# Mutating a minibinder against a DinB family protein from Rhodobacterales

Target, a DinB family protein from Rhodobacterales: MISVDYARTMARYNAWQNGWVAKAVQSMKPADVTKDRGAFFGSIFGTLNHLLWGDQMWLSRLADMPPPAGKITTAQDTAKHCKTVAQWAADRSRTDGQIRVWADGLRPIHLRGDLTWHSAVVDGPISQSMTMCIVTMFNHQIHHRGQVHAMLTAAGVKTADTDLPFMPDTV

Starting minibinder: NRELRRKIRRLMRKLRKAVKKGALPADYFALKISLMQSVRALKEAMRASGGSDPESDEVIAAAEKLLAESPVH

Predicted complex (target, then binder):
């Protein structure tokens, strides 16, 4: 379904995209970042928080990293994952680095078979194709970043390149 | 088929409750993927036995409707 090079490229793409998003939201007034714009997670910040939370959950399964801290009991709680833009930016940068390290450590053998994890709401283990899980994480990033891009442009905020071929070799 | 139908019904009840209370996205994901996989297993079991089973057809239809009504984000 995918190669190791796909995963490494998408990990770089994620970090590249989040980099300009972070600069954009750090330059905005906090009220504009948290404003309810009718998105599924309400605001730019709510959507960014949910996305970060989702990546940290995927890393906990893919790379045996700790799951996100705190009491998150509802979908709305994920939109409140980080309290400030500064906290979000720091955590986003660290998480992007962790995804890159994980992707750099991937070998073709790791892409065979299933990823298995557990959830309290389901009896027994949950298994899903490893490549399906990896693609889901990256697609989820693109999906929610698309929502953020739409809100940023509607707010008159200048954005950057989104197409993969324009990713700098230095990323 | 009967054990698979019971598992599917149990997962459906859990998923409906999770939808109603706005449960954690990770719990949503776990319930949906387990329900979907159980429906696939029942379809395969029916095909392997060569039989049509109205009770299983009804459960599959209900589960697929619930899955479609319960998107994960």
């Amino acid at each position: 379904m995918i190669s190791v090079d796909y995963a490494r490229t998408m990990a770089r793409y994620n970090a590249w995209q989040n980099g300009w998003v972070a600069k954009a939201v750090q330059s905005m007034k906090p009220a504009d970042v948290t404003k309810d714009r009718g998105a599924f997670f309400g605001s730019i910040f709510g959507t960014l928080n949910h996305l970060l939370w989702g990546d940290q959950m995927w890393l906990s399964r893919l790379a045996d990293m700790p799951p996100p801290a705190g009491k998150i009991t509802t979908a709305q709680d994920t939109a409140k994952h980080c309290k400030t833009v500064a906290q979000w930016a720091a955590d986003r940068s660290r998480t992007d680095g962790q995804i890159r390290v994980w992707a750099d450590g991937l070998r073709p053998i790791h892409l065979r078979g299933d990823l298995t994890w557990h959830s309290a709401v389901v009896d027994g283990p949950i298994s899903q194709s490893m490549t399906m899980c990896i693609v889901t994480m990256f697609n989820h990033q693109i999906h929610h970043r698309g929502q953020v891009h739409a809100m940023l442009t509607a707010a008159g905020v200048k954005t950057a390149d989104t197409d993969l071929p324009f990713m700098p070799d230095t990323v | 088929n009967r054990e698979l139908r019971r598992k599917i019904r149990r997962l459906m009840r859990k998923l409906r409750k999770a939808v109603k209370k706005g449960a954690l996205p990770a719990d949503y994901f776990a319930l949906k993927i387990s329900l979907m996989q159980s429906v696939r297993a029942l379809k395969e079991a029916m095909r392997a036995s060569g039989g049509s089973d109205p009770e299983s057809d009804e459960v599959i239809a209900a589960a697929e409707k619930l899955l479609a009504e319960s998107p994960v984000h």

All structures and outcomes here are computed predictions, and none has been confirmed by experiment.

## 1. p.Asp27Leu

Think of p.Asp27Leu as a large downgrade to predicted binding. Asp27, in the binder's second helix, rests against target Val121, which might seem a natural partner for leucine. Yet the mutant cannot be placed on the target with confidence, so there are no new contacts to explain the loss. The starting design remains the baseline.

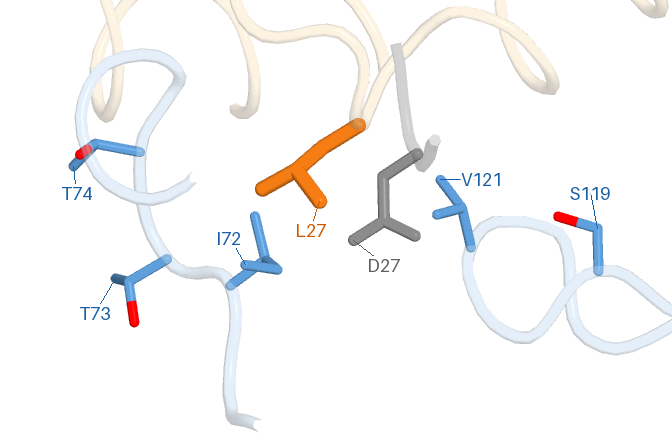
The p.Asp27Leu site, with the old side chain in gray, the new one in orange, and target residues including Ser119 and Val121 in blue. These views use one predicted model apiece and draw its polar contacts as dashes; the text goes by what most predictions agree on, which may be fewer bonds.

## 2. p.Ala30Ser

On this prediction, p.Ala30Ser would make binding stronger. Ala30, in the binder's second helix, only grazes target Ser119, Val121, Val122 and Ile126. Serine adds a hydroxyl with little bulk and makes a hydrogen bond to target Trp117, the likely source of the gain. Nearby, binder Ala26 now meets target Met57, binder Asp27 hydrogen-bonds to target Ser119, and binder Leu31 reaches target Val122. This mutant becomes the baseline.

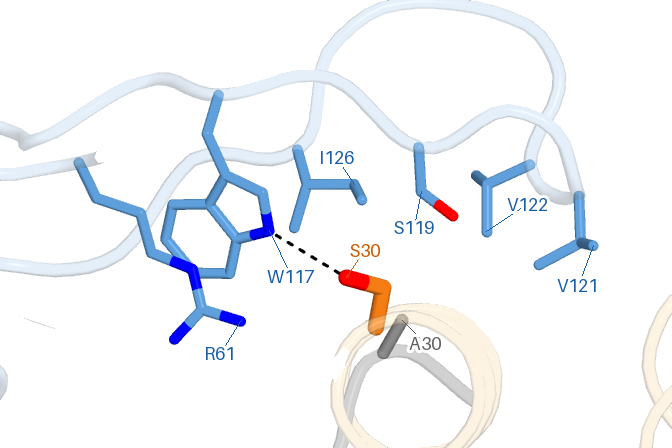
The p.Ala30Ser site with target Trp117, Ser119, Val121, Val122 and Ile126.

## 3. p.Leu24Pro

After p.Leu24Pro, the predicted affinity for the target is about the same. Leu24, in the loop between the binder's first two helices, lies against target Ile72. Proline only brushes target Ile72 and Thr73, and binder Pro25 loses touch with target Thr78. Either these contacts matter little in this baseline or the stiffer backbone compensates. Leucine is kept.

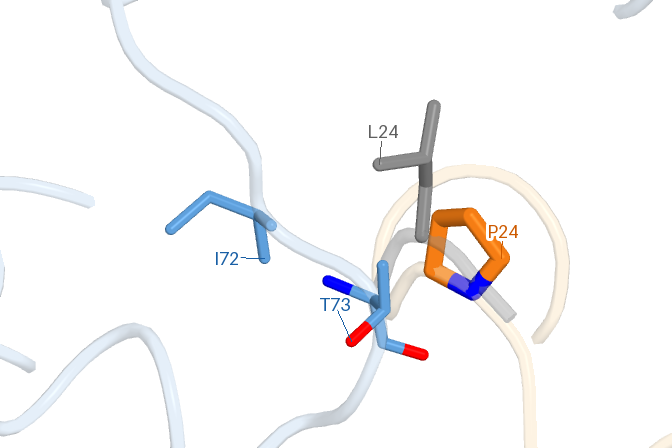
The p.Leu24Pro site with target Ile72 and Thr73.

## 4. p.Tyr28Ile, p.Met36Arg and p.Ser38Thr

The variant with p.Tyr28Ile, p.Met36Arg and p.Ser38Thr should, as modelled, bind the target far more tightly than the baseline. All three positions lie in the binder's second helix, and none has a steady target contact beforehand. Afterwards only Arg36 comes close, skimming target Gln128.

The clearer changes occur elsewhere. Binder Gly22 and Ala23 gain main-chain hydrogen bonds with target Ala75, and binder Leu24 settles against target Trp53. Meanwhile binder Pro25 leaves target Thr74 and Thr78, and binder Asp27 loses its bond to target Ser119. The mutations may act indirectly by reseating the loop, though none can be credited alone. All three enter the baseline.

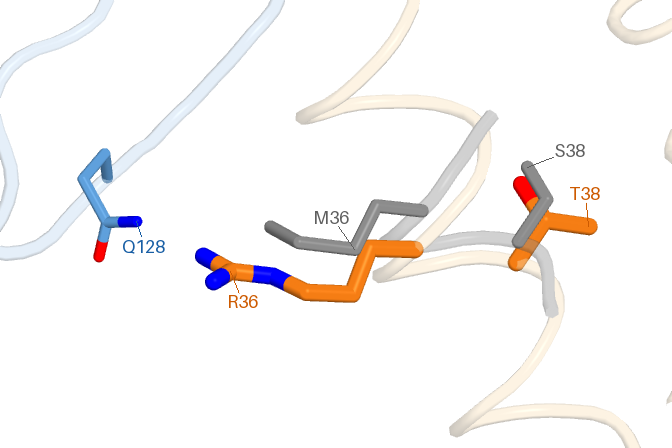
The p.Met36Arg and p.Ser38Thr sites with target Gln128.

## 5. p.Ala26Pro, p.Phe29Tyr and p.Pro71Val

Think of p.Ala26Pro, p.Phe29Tyr and p.Pro71Val together as a major downgrade to computed binding. In the binder's second helix, Pro26 keeps alanine's contact with target Met57 and adds Trp53, while Tyr29 lies against target Trp58 and Trp117 as phenylalanine does. Binder loop position 71 has no lasting contact either way. However, binder Ala23 loses its bond to target Ala75, and binder Pro25 leaves target Trp53. Consecutive prolines may distort the start of the helix, or tyrosine's hydroxyl may be costly to bury. The baseline stands.

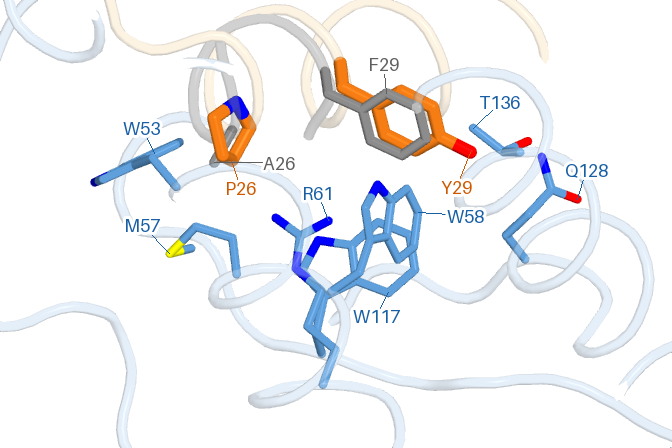
The p.Phe29Tyr and p.Ala26Pro sites with target Trp53, Met57, Trp58 and Trp117.

## 6. p.Leu24Arg and p.Leu31Glu

On this prediction, p.Leu24Arg with p.Leu31Glu would make binding much weaker. In the baseline, binder Leu24 nestles among target Trp53, Ile72, Thr73 and Thr74, and Leu31 of the binder's second helix covers target Val121 and Val122. The mutant has no reliable docked arrangement. Placing charges on these largely nonpolar patches probably strips them of water without offering a partner, though either mutation could dominate. Neither is kept.

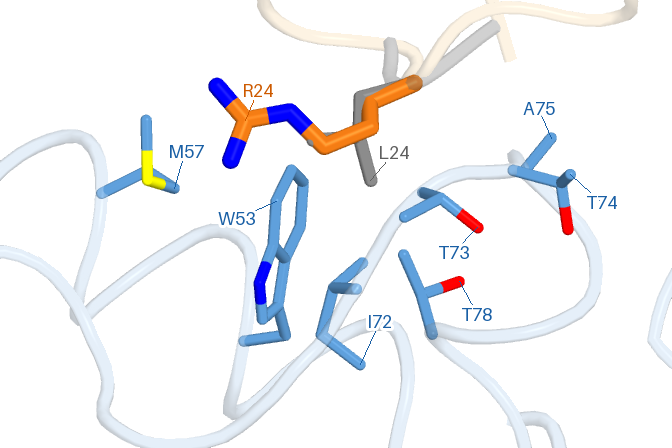
The p.Leu24Arg site with target Trp53, Ile72, Thr73 and Thr74.

## 7. p.Leu24His

After p.Leu24His, the modelled affinity for the target is lower. Histidine preserves the binder loop's contacts with target Trp53 and Ile72 and its main-chain bond to target Thr73, but no longer packs against Thr73 or Thr74. Binder Gly22 and Ala23 release target Ala75, and binder Ala26 leaves target Met57. New contacts, from binder Pro25 to target Ile72 and Thr74 and from binder Phe29 to target Arg61, do not make up the difference. The flat, more polar ring seems to seat the loop less well, and leucine stays.

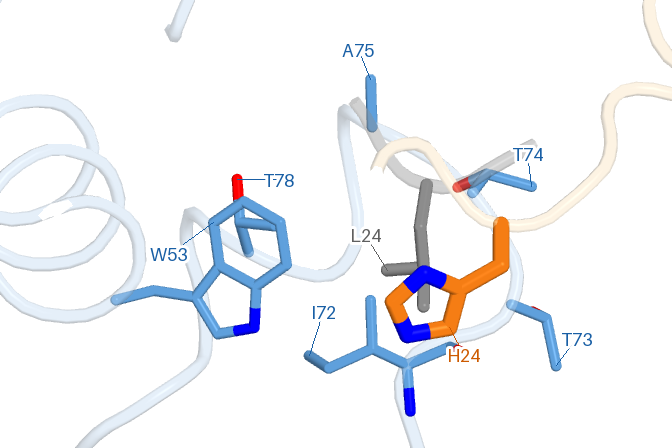
The p.Leu24His site with target Trp53, Ile72, Thr73, Thr74 and Ala75.

## 8. p.Arg10Glu and p.Ala23Gln

The variant with p.Arg10Glu and p.Ala23Gln is expected to bind the target far less tightly than the baseline. Arg10, in the binder's first helix, forms a salt bridge with target Asp123 that glutamate cannot make. Binder Lys14 also loses its bridge to that aspartate, bonding instead to the main chain of target Val122. In the binder's loop, Gln23 gives up alanine's main-chain bond to target Ala75 for glancing contacts, and binder Ala26 parts from target Met57. Both charge reversal and loop disturbance are plausible causes. The baseline is unchanged.

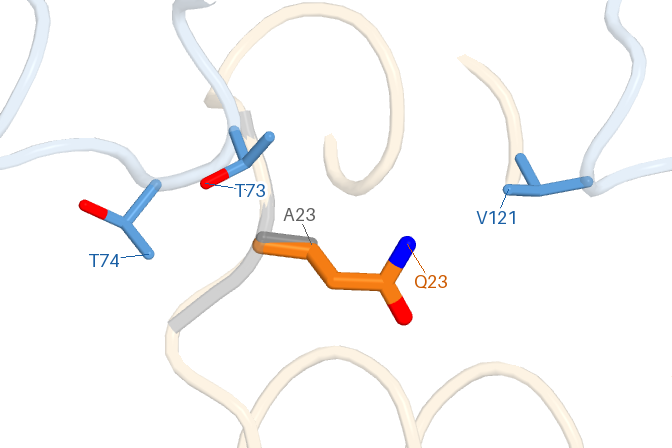
The p.Ala23Gln site with target Thr73, Thr74 and Val121.

## 9. p.Ala26Ile and p.Asp27Trp

Think of p.Ala26Ile with p.Asp27Trp as a severe downgrade to predicted binding. Early in the binder's second helix, Ala26 touches target Met57 and Asp27 touches target Val121. With both enlarged, no dependable binding geometry emerges. Crowding is a reasonable guess, but no contacts are available to confirm it. Both mutations are dropped.

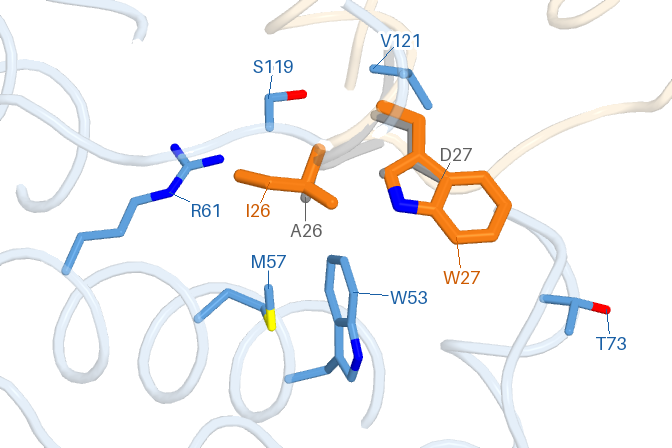
The p.Ala26Ile and p.Asp27Trp sites with target Trp53, Met57, Ser119 and Val121.

## 10. p.Lys14Gln, p.Asp27Ser and p.His73Met

On this prediction, p.Lys14Gln, p.Asp27Ser and p.His73Met together would make binding much weaker. In the binder's first helix, neutral Gln14 loses lysine's salt bridge to target Asp123 and merely grazes target Val121. Binder Ser27 still meets that valine. At the binder's C-terminus, Met73 retains the contact with target Phe40 and the main-chain bond to target His50, adding a contact with Phe41 and a bond to His140. The missing salt bridge is the most visible explanation, although it is not tested alone. The baseline holds.

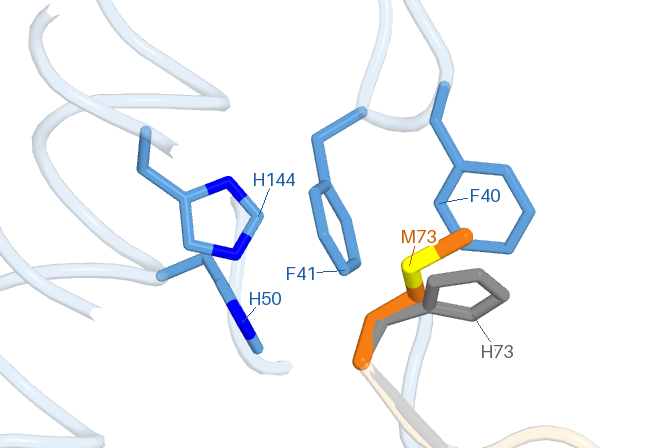
The p.His73Met site with target Phe40, Phe41, His50 and His144.

## 11. p.Leu24Val and p.Leu31Phe

After p.Leu24Val and p.Leu31Phe, the computed affinity for the target is much lower. Both new binder residues keep the leucines' partners: target Trp53, Ile72, Thr73 and Thr74 for Val24, and target Val121 and Val122 for Phe31. The losses fall elsewhere, as binder Lys14, Ala23 and Ala26 disengage from target Asp123, Ala75 and Met57, respectively. Hydrophobic side chains of a different shape may shift the binder enough to break neighboring interactions. Both leucines are retained.

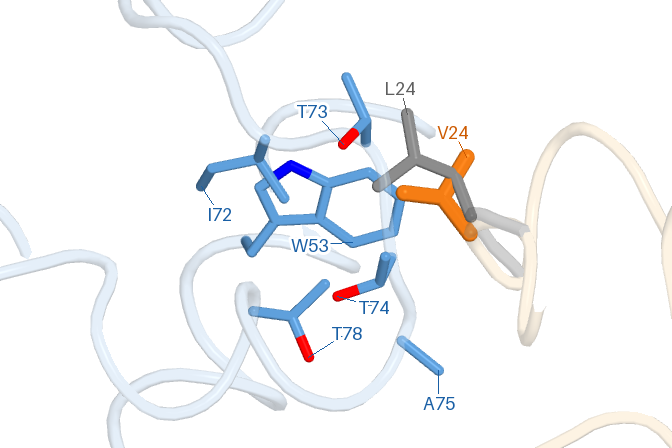
The p.Leu24Val site with target Trp53, Ile72, Thr73 and Thr74.

## 12. p.Ala26Arg and p.Arg36Phe

The variant with p.Ala26Arg and p.Arg36Phe should, by prediction, bind the target much less tightly than the baseline. In the binder's second helix, Arg26 touches target Trp53 as well as alanine's partner Met57, while Phe36 loses arginine's faint contact with target Gln128. These small changes do not explain so large a fall, though a long, charged side chain may sit poorly against tryptophan and methionine. Neither mutation is carried forward.

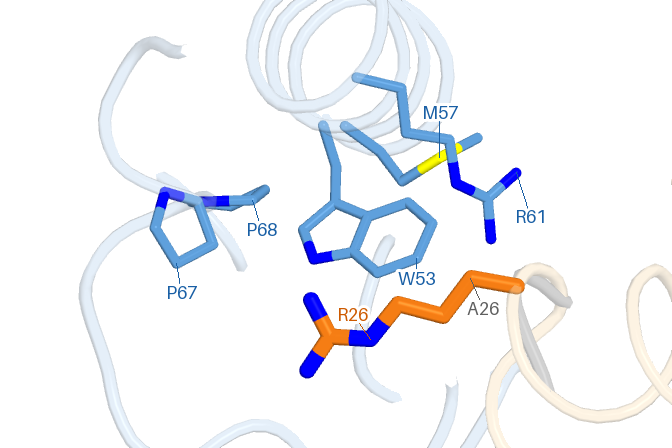
The p.Ala26Arg site with target Trp53, Met57 and Arg61.

## 13. p.Arg10Ala and p.Leu31Tyr

Think of p.Arg10Ala with p.Leu31Tyr as a large downgrade to modelled binding. Alanine removes the salt bridge from binder position 10 to target Asp123, while binder Tyr31 still covers target Val121 and Val122. Binder Lys14 loses its own bridge to the aspartate, and binder Ala26 leaves target Met57. Lost charge pairing may be responsible, or the larger ring may displace the helix. The baseline stays as it is.

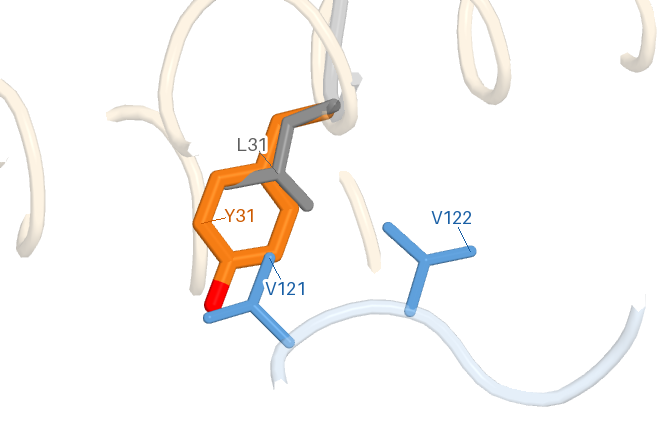
The p.Leu31Tyr site with target Val121 and Val122.

## 14. p.Ile28Tyr, p.Ser30Ala and p.Arg36Met

On this prediction, p.Ile28Tyr, p.Ser30Ala and p.Arg36Met would together make binding far weaker. Each restores a starting residue in the binder's second helix. Position 28 still has no steady partner, Met36 loses the light touch on target Gln128, and Ala30 cannot hydrogen-bond to target Trp117. Binder Ala26, Ile33 and His73 also lose their links to target Met57, Ile126 and His50, respectively. Mutant 2 suggests that removing the serine hydroxyl accounts for part of the decline. This mutant is set aside.

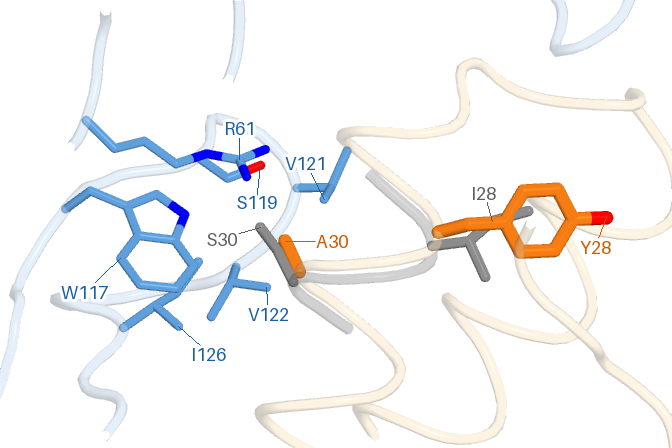
The p.Ser30Ala and p.Ile28Tyr sites with target Trp117, Ser119, Val121, Val122 and Ile126.

## 15. p.Arg36Met and p.Gln37Asn

After p.Arg36Met and p.Gln37Asn, the predicted affinity for the target is higher. In the binder's second helix, Met36 again gives up the marginal contact with target Gln128. Asn37 keeps glutamine's hydrogen bond to the main chain of target Ser127, and binder Ile33 gains a contact with target Trp117. The shorter amide may let the helix lie closer, though the two mutations are not separated. Arginine at binder position 36 appears dispensable, and both mutations join the baseline.

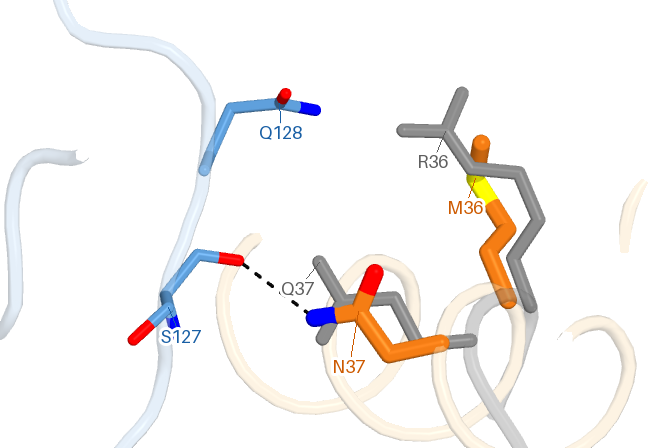
The p.Gln37Asn and p.Arg36Met sites with target Ser127 and Gln128.

## 16. p.Lys21Leu, p.Phe29Leu and p.Ile33Met

The variant with p.Lys21Leu, p.Phe29Leu and p.Ile33Met is predicted to bind the target far less tightly than the baseline. Position 21, ending the binder's first helix, only skims target Thr74 with either residue. In the second helix, Leu29 still meets target Trp58 and Trp117, and Met33 keeps target Trp117 but trades Ile126 for Gln128. Binder Leu24 loses its main-chain bond to target Thr73. Replacing an aromatic ring and a rigid, branched side chain may loosen the fit around the tryptophans. None of the three is kept.

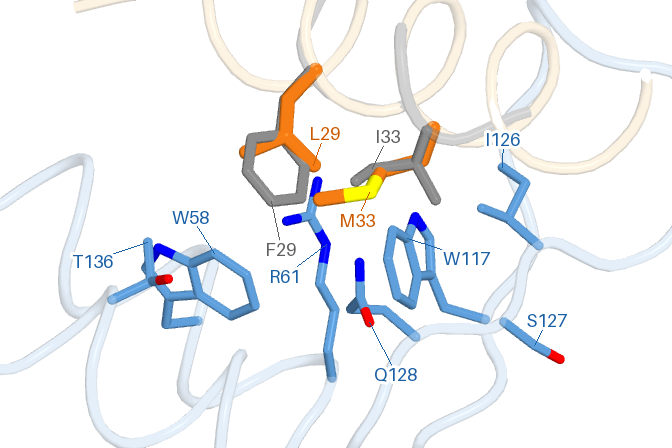
The p.Phe29Leu and p.Ile33Met sites with target Trp58, Trp117, Ile126 and Gln128.

## 17. p.Leu31Phe

Think of p.Leu31Phe as a downgrade to expected binding. In the binder's second helix, phenylalanine lies on target Val121 and Val122 just as leucine does, but binder Ser34 loses contact with target Val122. The ring probably holds this target loop away from the helix, a reading consistent with the aromatic replacements in mutants 11 and 13. Leucine remains.

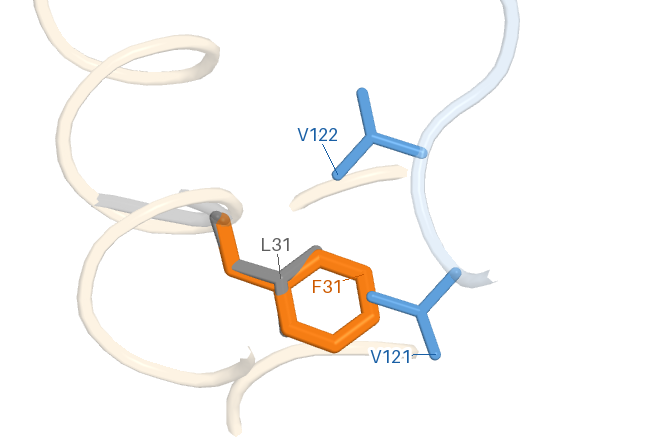
The p.Leu31Phe site with target Val121 and Val122.

## The final design and what the target asks of a binder

The best design is mutant 15, predicted to bind far better than the starting minibinder. It carries p.Tyr28Ile, p.Ala30Ser, p.Gln37Asn and p.Ser38Thr, with position 36 back at methionine.

Final minibinder: NRELRRKIRRLMRKLRKAVKKGALPADIFSLKISLMNTVRALKEAMRASGGSDPESDEVIAAAEKLLAESPVH

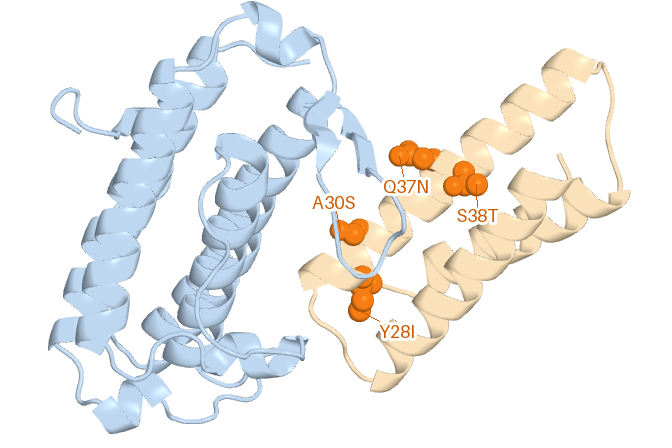
The whole final complex, with the target in pale blue, the binder in pale orange, and side chains that differ from the start as orange spheres.

The predictions favor an interface carried by binder residues 22 to 37. In the loop, the main chain of Gly22, Ala23 and Leu24 bonds to target Ala75 and Thr73. Binder Leu24, Pro25 and a small Ala26 supply a nonpolar surface around target Trp53. Leucine is preferred to histidine at position 24, although proline is tolerated in an early baseline.

Along the binder's second helix, they favor a small hydroxyl at position 30 for target Trp117, and leucine over phenylalanine at 31 for target Val121 and Val122. Combined mutants give weaker support to an aromatic Phe29 against target Trp58 and Trp117, a branched Ile33 against target Trp117 and Ile126, and a short amide at 37 for the main chain of target Ser127. Binder Ile28 and Thr38 accompany a large gain without steady contacts of their own. Positive charges at binder positions 10 and 14 seem worth keeping, although their bridges to target Asp123 are not among the final design's steady contacts. Binder His73 rests on target Phe40 and Phe41 and bonds through its main chain to target His50, His140 and His144, but its side-chain preference is unresolved.

The predictions argue against leucine in place of binder Asp27 and, less certainly, against bulk at 26 and 27 or charge at 24 and 31. Above all, they favor side chains that leave neighboring interactions intact, since a mutation can keep all its own contacts and still weaken predicted binding.